User: An arginine stands beside a leucine and methionine patch on the MGS-like domain of carbamoyl phosphate synthase large chain from Thermoanaerobacter sp. How does this 82-residue minibinder meet that site?

Target: LKIPKKGKILLSIAERDFQEVPSLVEKLQSLGYEIYATYRTGKYLSLMGIHVNVISLDNAIKLLKDGYFDAVINTPTKGKKPDNTGFKLRRTAVEYRIPLFTSMDTIKAALNAVAKVNVNGLSILSINEYEEIQKDNVKNLVL

Starting binder: SKVYDEVAKKIREFKKSGGYDKKKFEELADLAYDKLSGIEDKDVRKEITREAVLLFVEKAKDDGPEYKDRMLDVFYEAQNAN

The predicted pose of the binder on its target:
């Protein structure tokens, strides 16, 4: 019955993907998600005029362990060994069973599918059916 | 704009010089701050700074994070200067 109109998403993106991040965040915020970003990602978003909650790596790890975030979006850095920040975030998300996205293409496709369902579904579906589809689409974002 | 062209030229010169050099980085950082923070119209400053950030991120995308974090801080402070 209860469909969250908001979810909390932790975002930490490699610089090679930065150009795609502003539109991703705007789309997520339009769907009602609260966005938290690690320092570099958050600073870039602020420079692009997009306001998010900036969080340290240490606090992000603590909140992941507490189940605060409903999903993590973290793309790996180019060629570096190891990617210490990304590695810690990914391991913690997996260990605490927090849904994890590691690819810009996958999350963009999931959000496009959500947008198509919302447009078509609002013309056809009841409120209950719309609420169930939203729940499933958040689950698919994780995958 | 003339400010963007000056900053962009310095970014390209910094990257062309064949590697991270602390003095050359400081020259880039000082130029970027001085020119961008000197734009009186805050909306124009934001737009020009955004373009400079985009160029810098593209040119530095393969570099290590430490100097990129410092440069993003410089852009942030310039954009928000009084």
């Amino acid at each position: 019955l209860k469909i969250p109109k908001k979810g909390k998403i932790l975002l930490s993106i490699a610089e090679r993907d930065f150009q795609e991040v502003p539109s991703l965040v705007e789309k997520l915020q339009s769907l009602g998600y609260e966005i938290y970003a690690t320092y570099r990602t958050g600073k870039y978003l602020s420079l692009m005029g997009i306001h998010v909650n900036v969080i340290s790596l240490d606090n992000a790890i603590k909140l992941l362990k507490d189940g605060y975030f409903d999903a993590v979006i973290n793309t790996p850095t180019k060629g570096k060994k190891p990617d210490n920040t990304g590695f810690k975030l990914r391991r913690t998300a997996v260990e605490y069973r927090i849904p994890l996205f590691t690819s810009m293409d996958t999350i963009k496709a999931a959000l496009n599918a959500v947008a198509k369902v919302n447009v078509n579904g609002l013309s056809i579906l009841s409120i209950n059916e719309y609420e169930e589809i939203q729940k499933d689409n958040v689950k698919n974002l994780v995958l | 704009s003339k400010v963007y062209d000056e900053v962009a030229k310095k970014i390209r010169e910094f990257k062309k010089s064949g590697g991270y050099d602390k003095k050359k980085f400081e020259e880039l950082a000082d130029l970027a701050y001085d020119k961008l923070s000197g734009i009186e119209d805050k909306d124009v400053r934001k737009e020009i700074t955004r373009e400079a950030v985009l160029l810098f991120v593209e040119k530095a995308k393969d570099d290590g994070p430490e100097y990129k974090d410092r440069m993003l801080d410089v852009f942030y402070e310039a954009q928000n200067a009084n």

Reply: Structures and outcomes here are all computed, each edit being judged from a predicted interface rather than an experiment. Binder helix 3 lays R50, V53, L54 and V57 across target F18, Y44, L47 and M48. On helix 4, F75 and Y76 cover target L47, while K68, D69 and D73 form salt bridges with target E15, R40 and K43, respectively. This design is the reference until a candidate outranks it.

User: What does R50->Q do?

Reply: The ranking is essentially unchanged, so the reference stays. The arginine rests against target M48; with glutamine, the binder's placement is too uncertain to compare contacts.

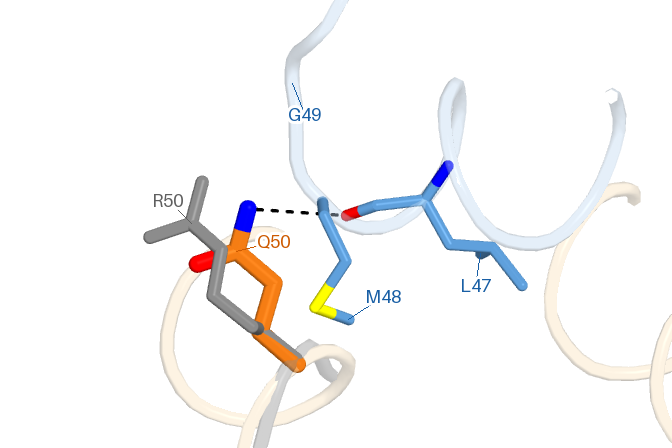
R50->Q near target L47, M48 and G49, with the old side chain gray, the new one orange and target residues blue. Here and below, any dashes link polar atoms that lie close in one sampled model; the text goes by what most predictions agree on, which may be fewer bonds.

User: And K68->W + F75->W?

Reply: This candidate ranks lower. It removes the charge paired with target E15 and enlarges the ring against target L47. Either could matter, but no reliable arrangement emerges.

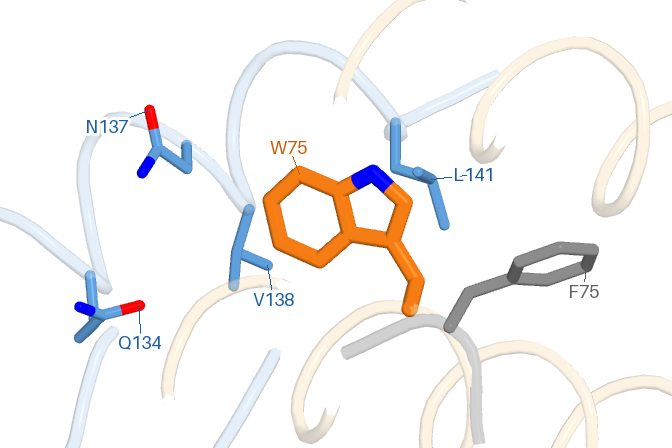
F75->W near target Q134, N137, V138 and L141, with the old binder overlaid on the new pose.

User: What about P65->D?

Reply: The calculation disfavors it. The proline only grazes target R40, and although aspartate could complement that charge, the resulting complex is too uncertain to explain the drop.

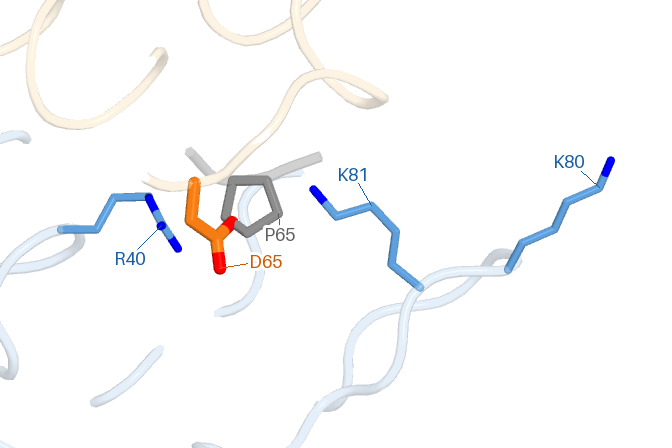
P65->D with target R40, K80 and K81.

User: How does F75->V fare?

Reply: It is predicted to weaken binding. Phenylalanine covers target L47, and valine may be too short to do so, though the new geometry is unreliable.

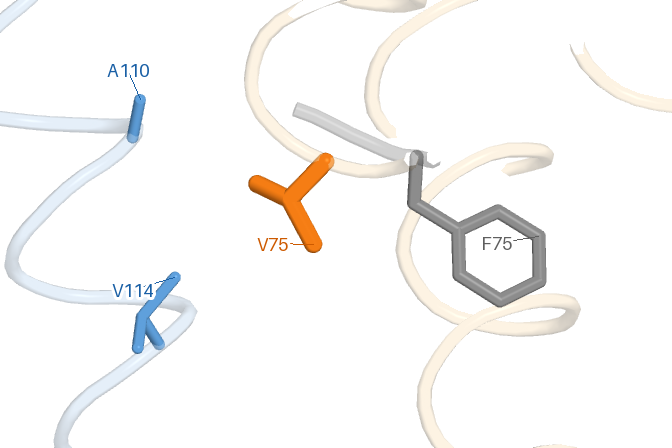
F75->V near target A110 and V114, with the old binder superimposed on the new pose.

User: R50->K + G64->P + P65->D?

Reply: Together they rank lower. In the reference, R50 meets target M48, loop residue G64 has no lasting partner, and P65 skims target R40. The candidate cannot be placed reliably, and no single edit can be blamed.

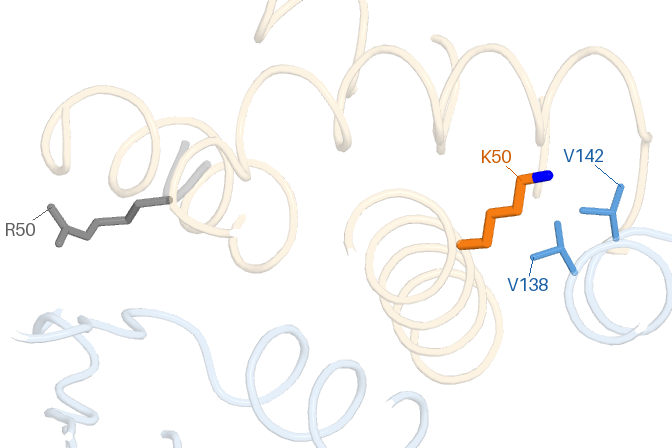
R50->K near target V138 and V142, with the old binder overlaid on the new pose.

User: What happens with G64->Q + D73->K?

Reply: Predicted binding weakens. D73 pairs with target K43, so a lysine there plausibly turns attraction into repulsion. The placement is uncertain, however, and the loop edit may contribute.

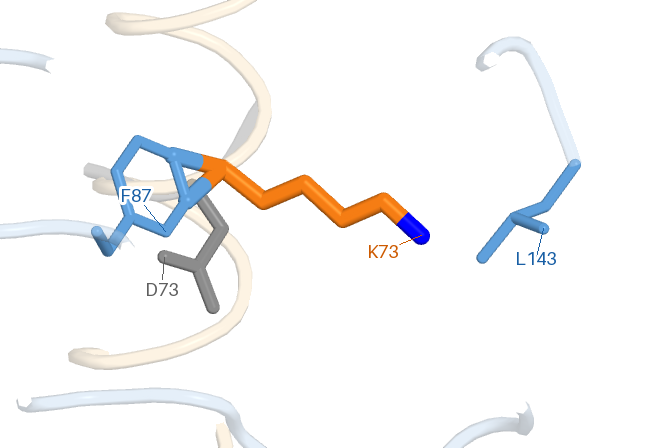
D73->K near target F87 and L143, with the old binder superimposed on the new pose.

User: And G64->Q + L72->W + Y76->W?

Reply: The combination is disfavored. L72 lightly brushes target R40, K43 and L47, and Y76 leans on that same leucine. Two tryptophans may crowd this area, but there is no dependable structure to confirm it.

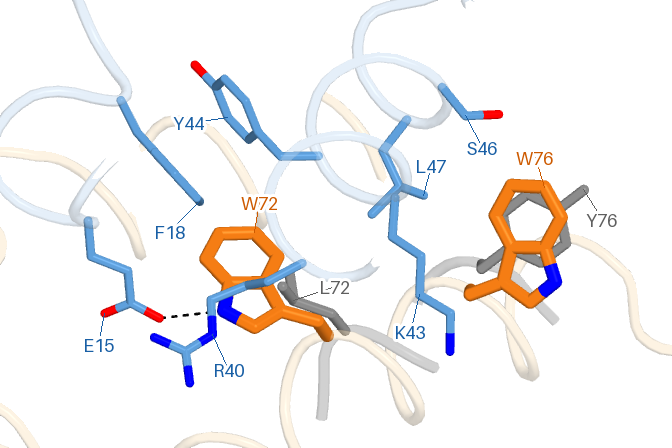
L72->W + Y76->W among target residues including R40, K43, Y44 and L47.

User: What about G64->W alone?

Reply: It ranks about level and is not kept. Neither residue holds a target contact. Elsewhere, binder D63 hydrogen bonds to the backbone of target K80, and binder P65 and D69 settle against target K81 and R40. Binder K68 loses its salt bridge to target E15, perhaps offsetting those gains.

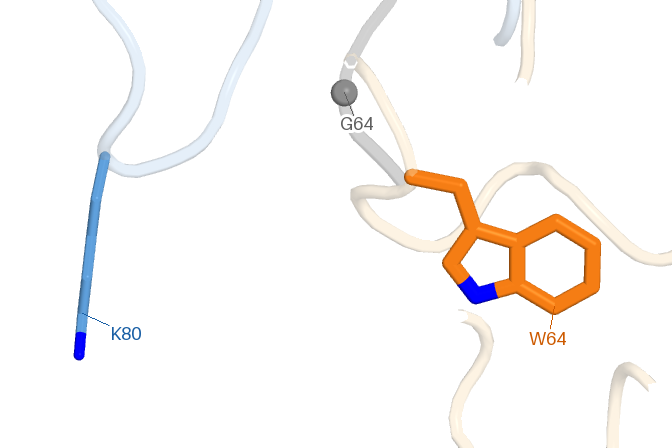
G64->W with target K80.

User: How does L54->M + K68->Y compare?

Reply: It ranks higher and becomes the reference. Methionine keeps leucine's contact with target M48. Tyrosine gives up the salt bridge but lies against target E15 and F18, while binder D69 gains packing with target R40. Better surface coverage may help, though neither edit is isolated.

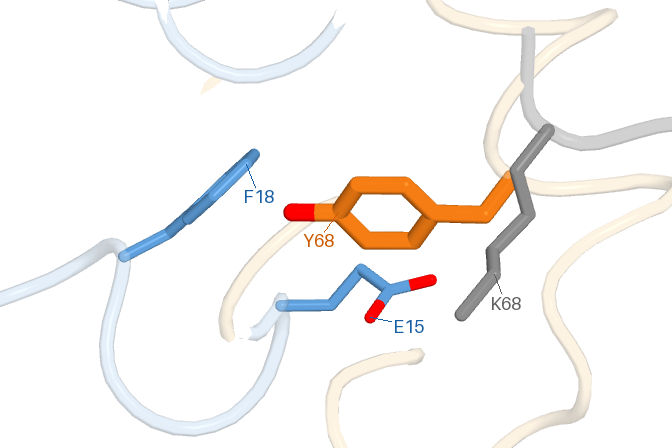
K68->Y with target E15 and F18.

User: What of K61->R + Y76->H?

Reply: The pair is predicted to weaken binding greatly. K61 has only glancing contact with target E15, R16 and Q19, whereas Y76 sits against target K43 and L47. The smaller, more polar histidine may cover them poorly, but without a trustworthy placement the cause stays open.

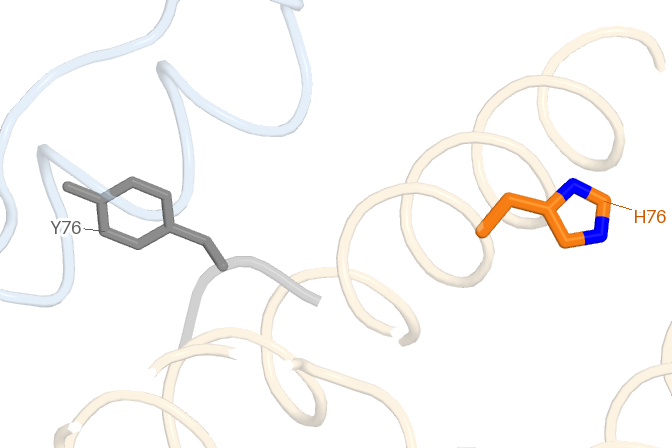
Y76->H with the old binder overlaid on the new pose and no target residue close enough to draw.

User: And M54->N + K61->Q + P65->D?

Reply: The calculation favors this candidate, and all three edits carry forward. N54 retains contact with target M48, hydrogen bonds to target Y44, and meets target Q19 through packing and a backbone hydrogen bond. An amide plausibly suits this polar rim of the hydrophobic patch.

Q61 now grazes target K78 and G79, and position 65 shifts its light contacts from target E15 and R40 to R40 and K81. Binder R50 gains a hydrogen bond to the target L47 backbone, while binder D69 loses its packing with target R40. Since P65->D alone ranks lower in the starting design, it either depends on context or is outweighed here.

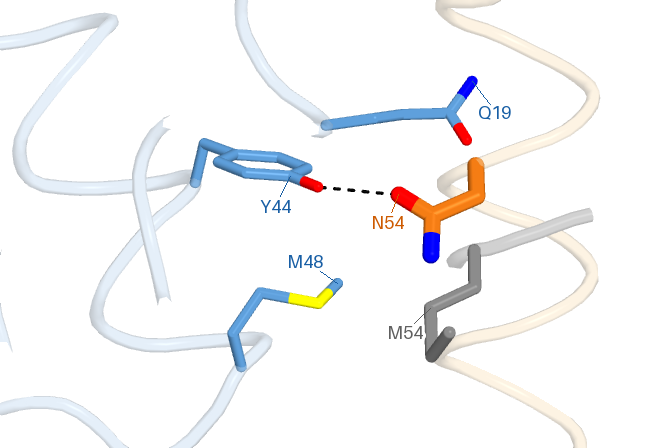
M54->N with target Q19, Y44 and M48.

User: What does Y68->K do?

Reply: Restoring lysine is predicted to strengthen binding, making this the reference. Both side chains touch target E15 and R40, but lysine recovers the E15 salt bridge, which apparently outweighs the like charge of nearby R40. Binder L72 also settles against that arginine. The earlier gain with tyrosine may therefore reflect its companion edit or its different surroundings.

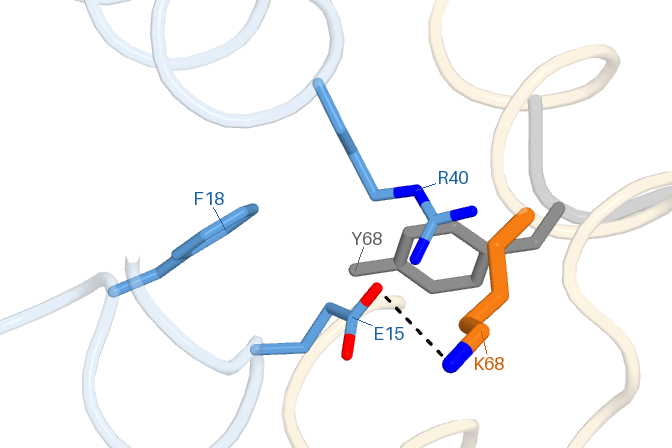
Y68->K with target E15, F18 and R40.

User: A29->K + R50->K + K59->L?

Reply: This ranks far lower, with no clear docking arrangement. R50 hydrogen bonds to the backbone of target L47 and M48, which lysine may not reproduce. A29 and K59 lack steady target contacts, but replacing them could disturb the binder's own helices, so the cause is unresolved.

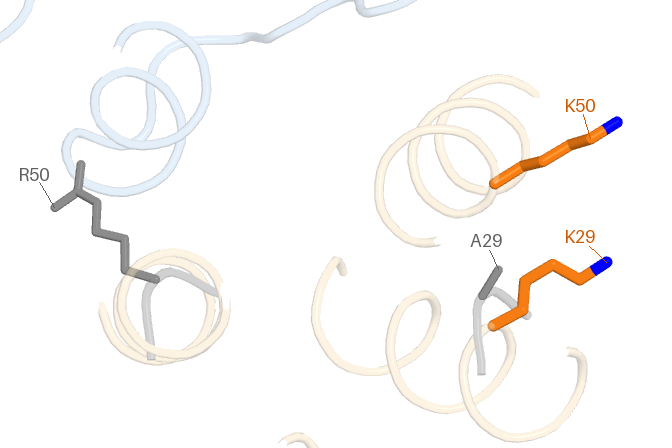
R50->K + A29->K with the old binder superimposed on the new pose and no target residue in drawing range.

User: How about R50->F + L72->Y?

Reply: The calculation strongly disfavors it. Phenylalanine touches target L47 and M48 but cannot make arginine's hydrogen bonds, and binder Q79 also loses its bond to the target L47 backbone. Y72 keeps contact with target R40, adds target F18 and L47, and hydrogen bonds to target E15. Binder N54 shifts from target Q19 to M48, and binder V57 from target F18 to Q19 and Y44. The added contacts seemingly cannot repay the lost bonds and rearranged packing.

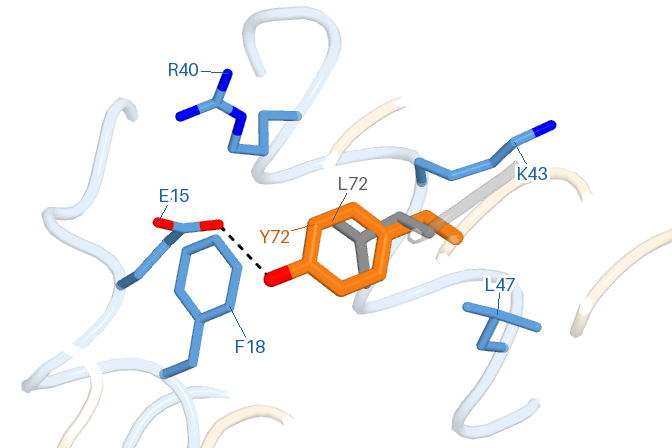
L72->Y with target E15, F18, R40, K43 and L47.

User: And D63->A?

Reply: It ranks higher and becomes the reference. Neither side chain at this loop position steadily touches the target, so contacts do not explain the gain.

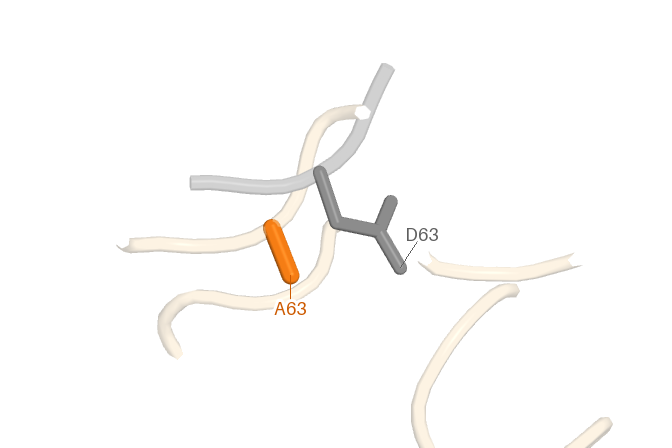
D63->A, with no target residue near enough to draw.

User: What happens with K22->E + R50->K + A60->L?

Reply: Predicted binding is about the same, and the reference stays. Positions 22 and 60 have no lasting target partner before or after. K50 keeps contact with target M48 but loses the backbone hydrogen bonds, and binder Y76 leaves target L47. Possibly compensating, binder N54 gains a backbone hydrogen bond with target Q19 and packing with target M48, while binder V57 reaches target Y44. Losing arginine's bonds is thus not always costly.

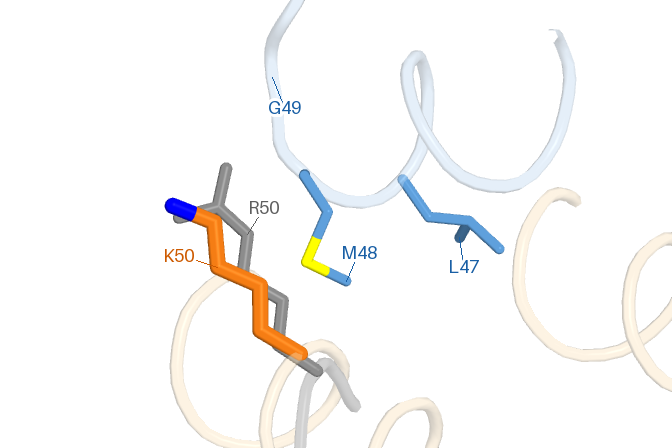
R50->K with target L47, M48 and G49.

User: Which design ranks highest overall?

Reply: The one carrying L54->N + K61->Q + D63->A + P65->D, which ranks far above the start and has a confidently predicted interface.

Its sequence: SKVYDEVAKKIREFKKSGGYDKKKFEELADLAYDKLSGIEDKDVRKEITREAVNLFVEKAQDAGDEYKDRMLDVFYEAQNAN

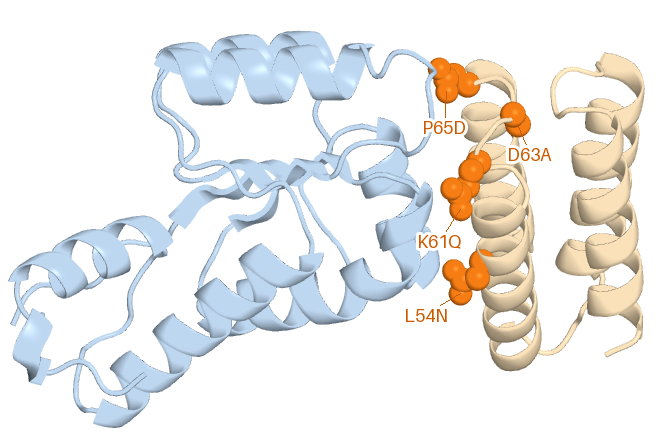
The whole complex, with the target pale blue, the binder pale orange and side chains differing from the start as orange spheres.

User: What does this target want from a binder?

Reply: The predictions favor a hydrophobic center with a matched polar rim. Binder V53 and V57 supply compact nonpolar side chains over target F18, Y44, L47 and M48, while the binder's aromatic F75 and Y76 cover target L47. Around them, binder N54 hydrogen bonds to target Y44, and binder R50 and Q79 donate hydrogen bonds to the target backbone, although lysine at 50 is tolerated in one combination.

The favored charges are complementary: binder K68 faces target E15, binder D65 and D69 pair with target R40, and binder D73 meets target K43. D65 is favored only as part of a set with N54 and Q61, and alanine at 63 helps for no evident reason.

The calculations argue against shrinking binder F75 to valine. Less conclusively, because these edits come in groups, they also disfavor a positive charge at 73, histidine at 76, phenylalanine at 50, bulky rings at 72, and tryptophan at 68, 75 or 76.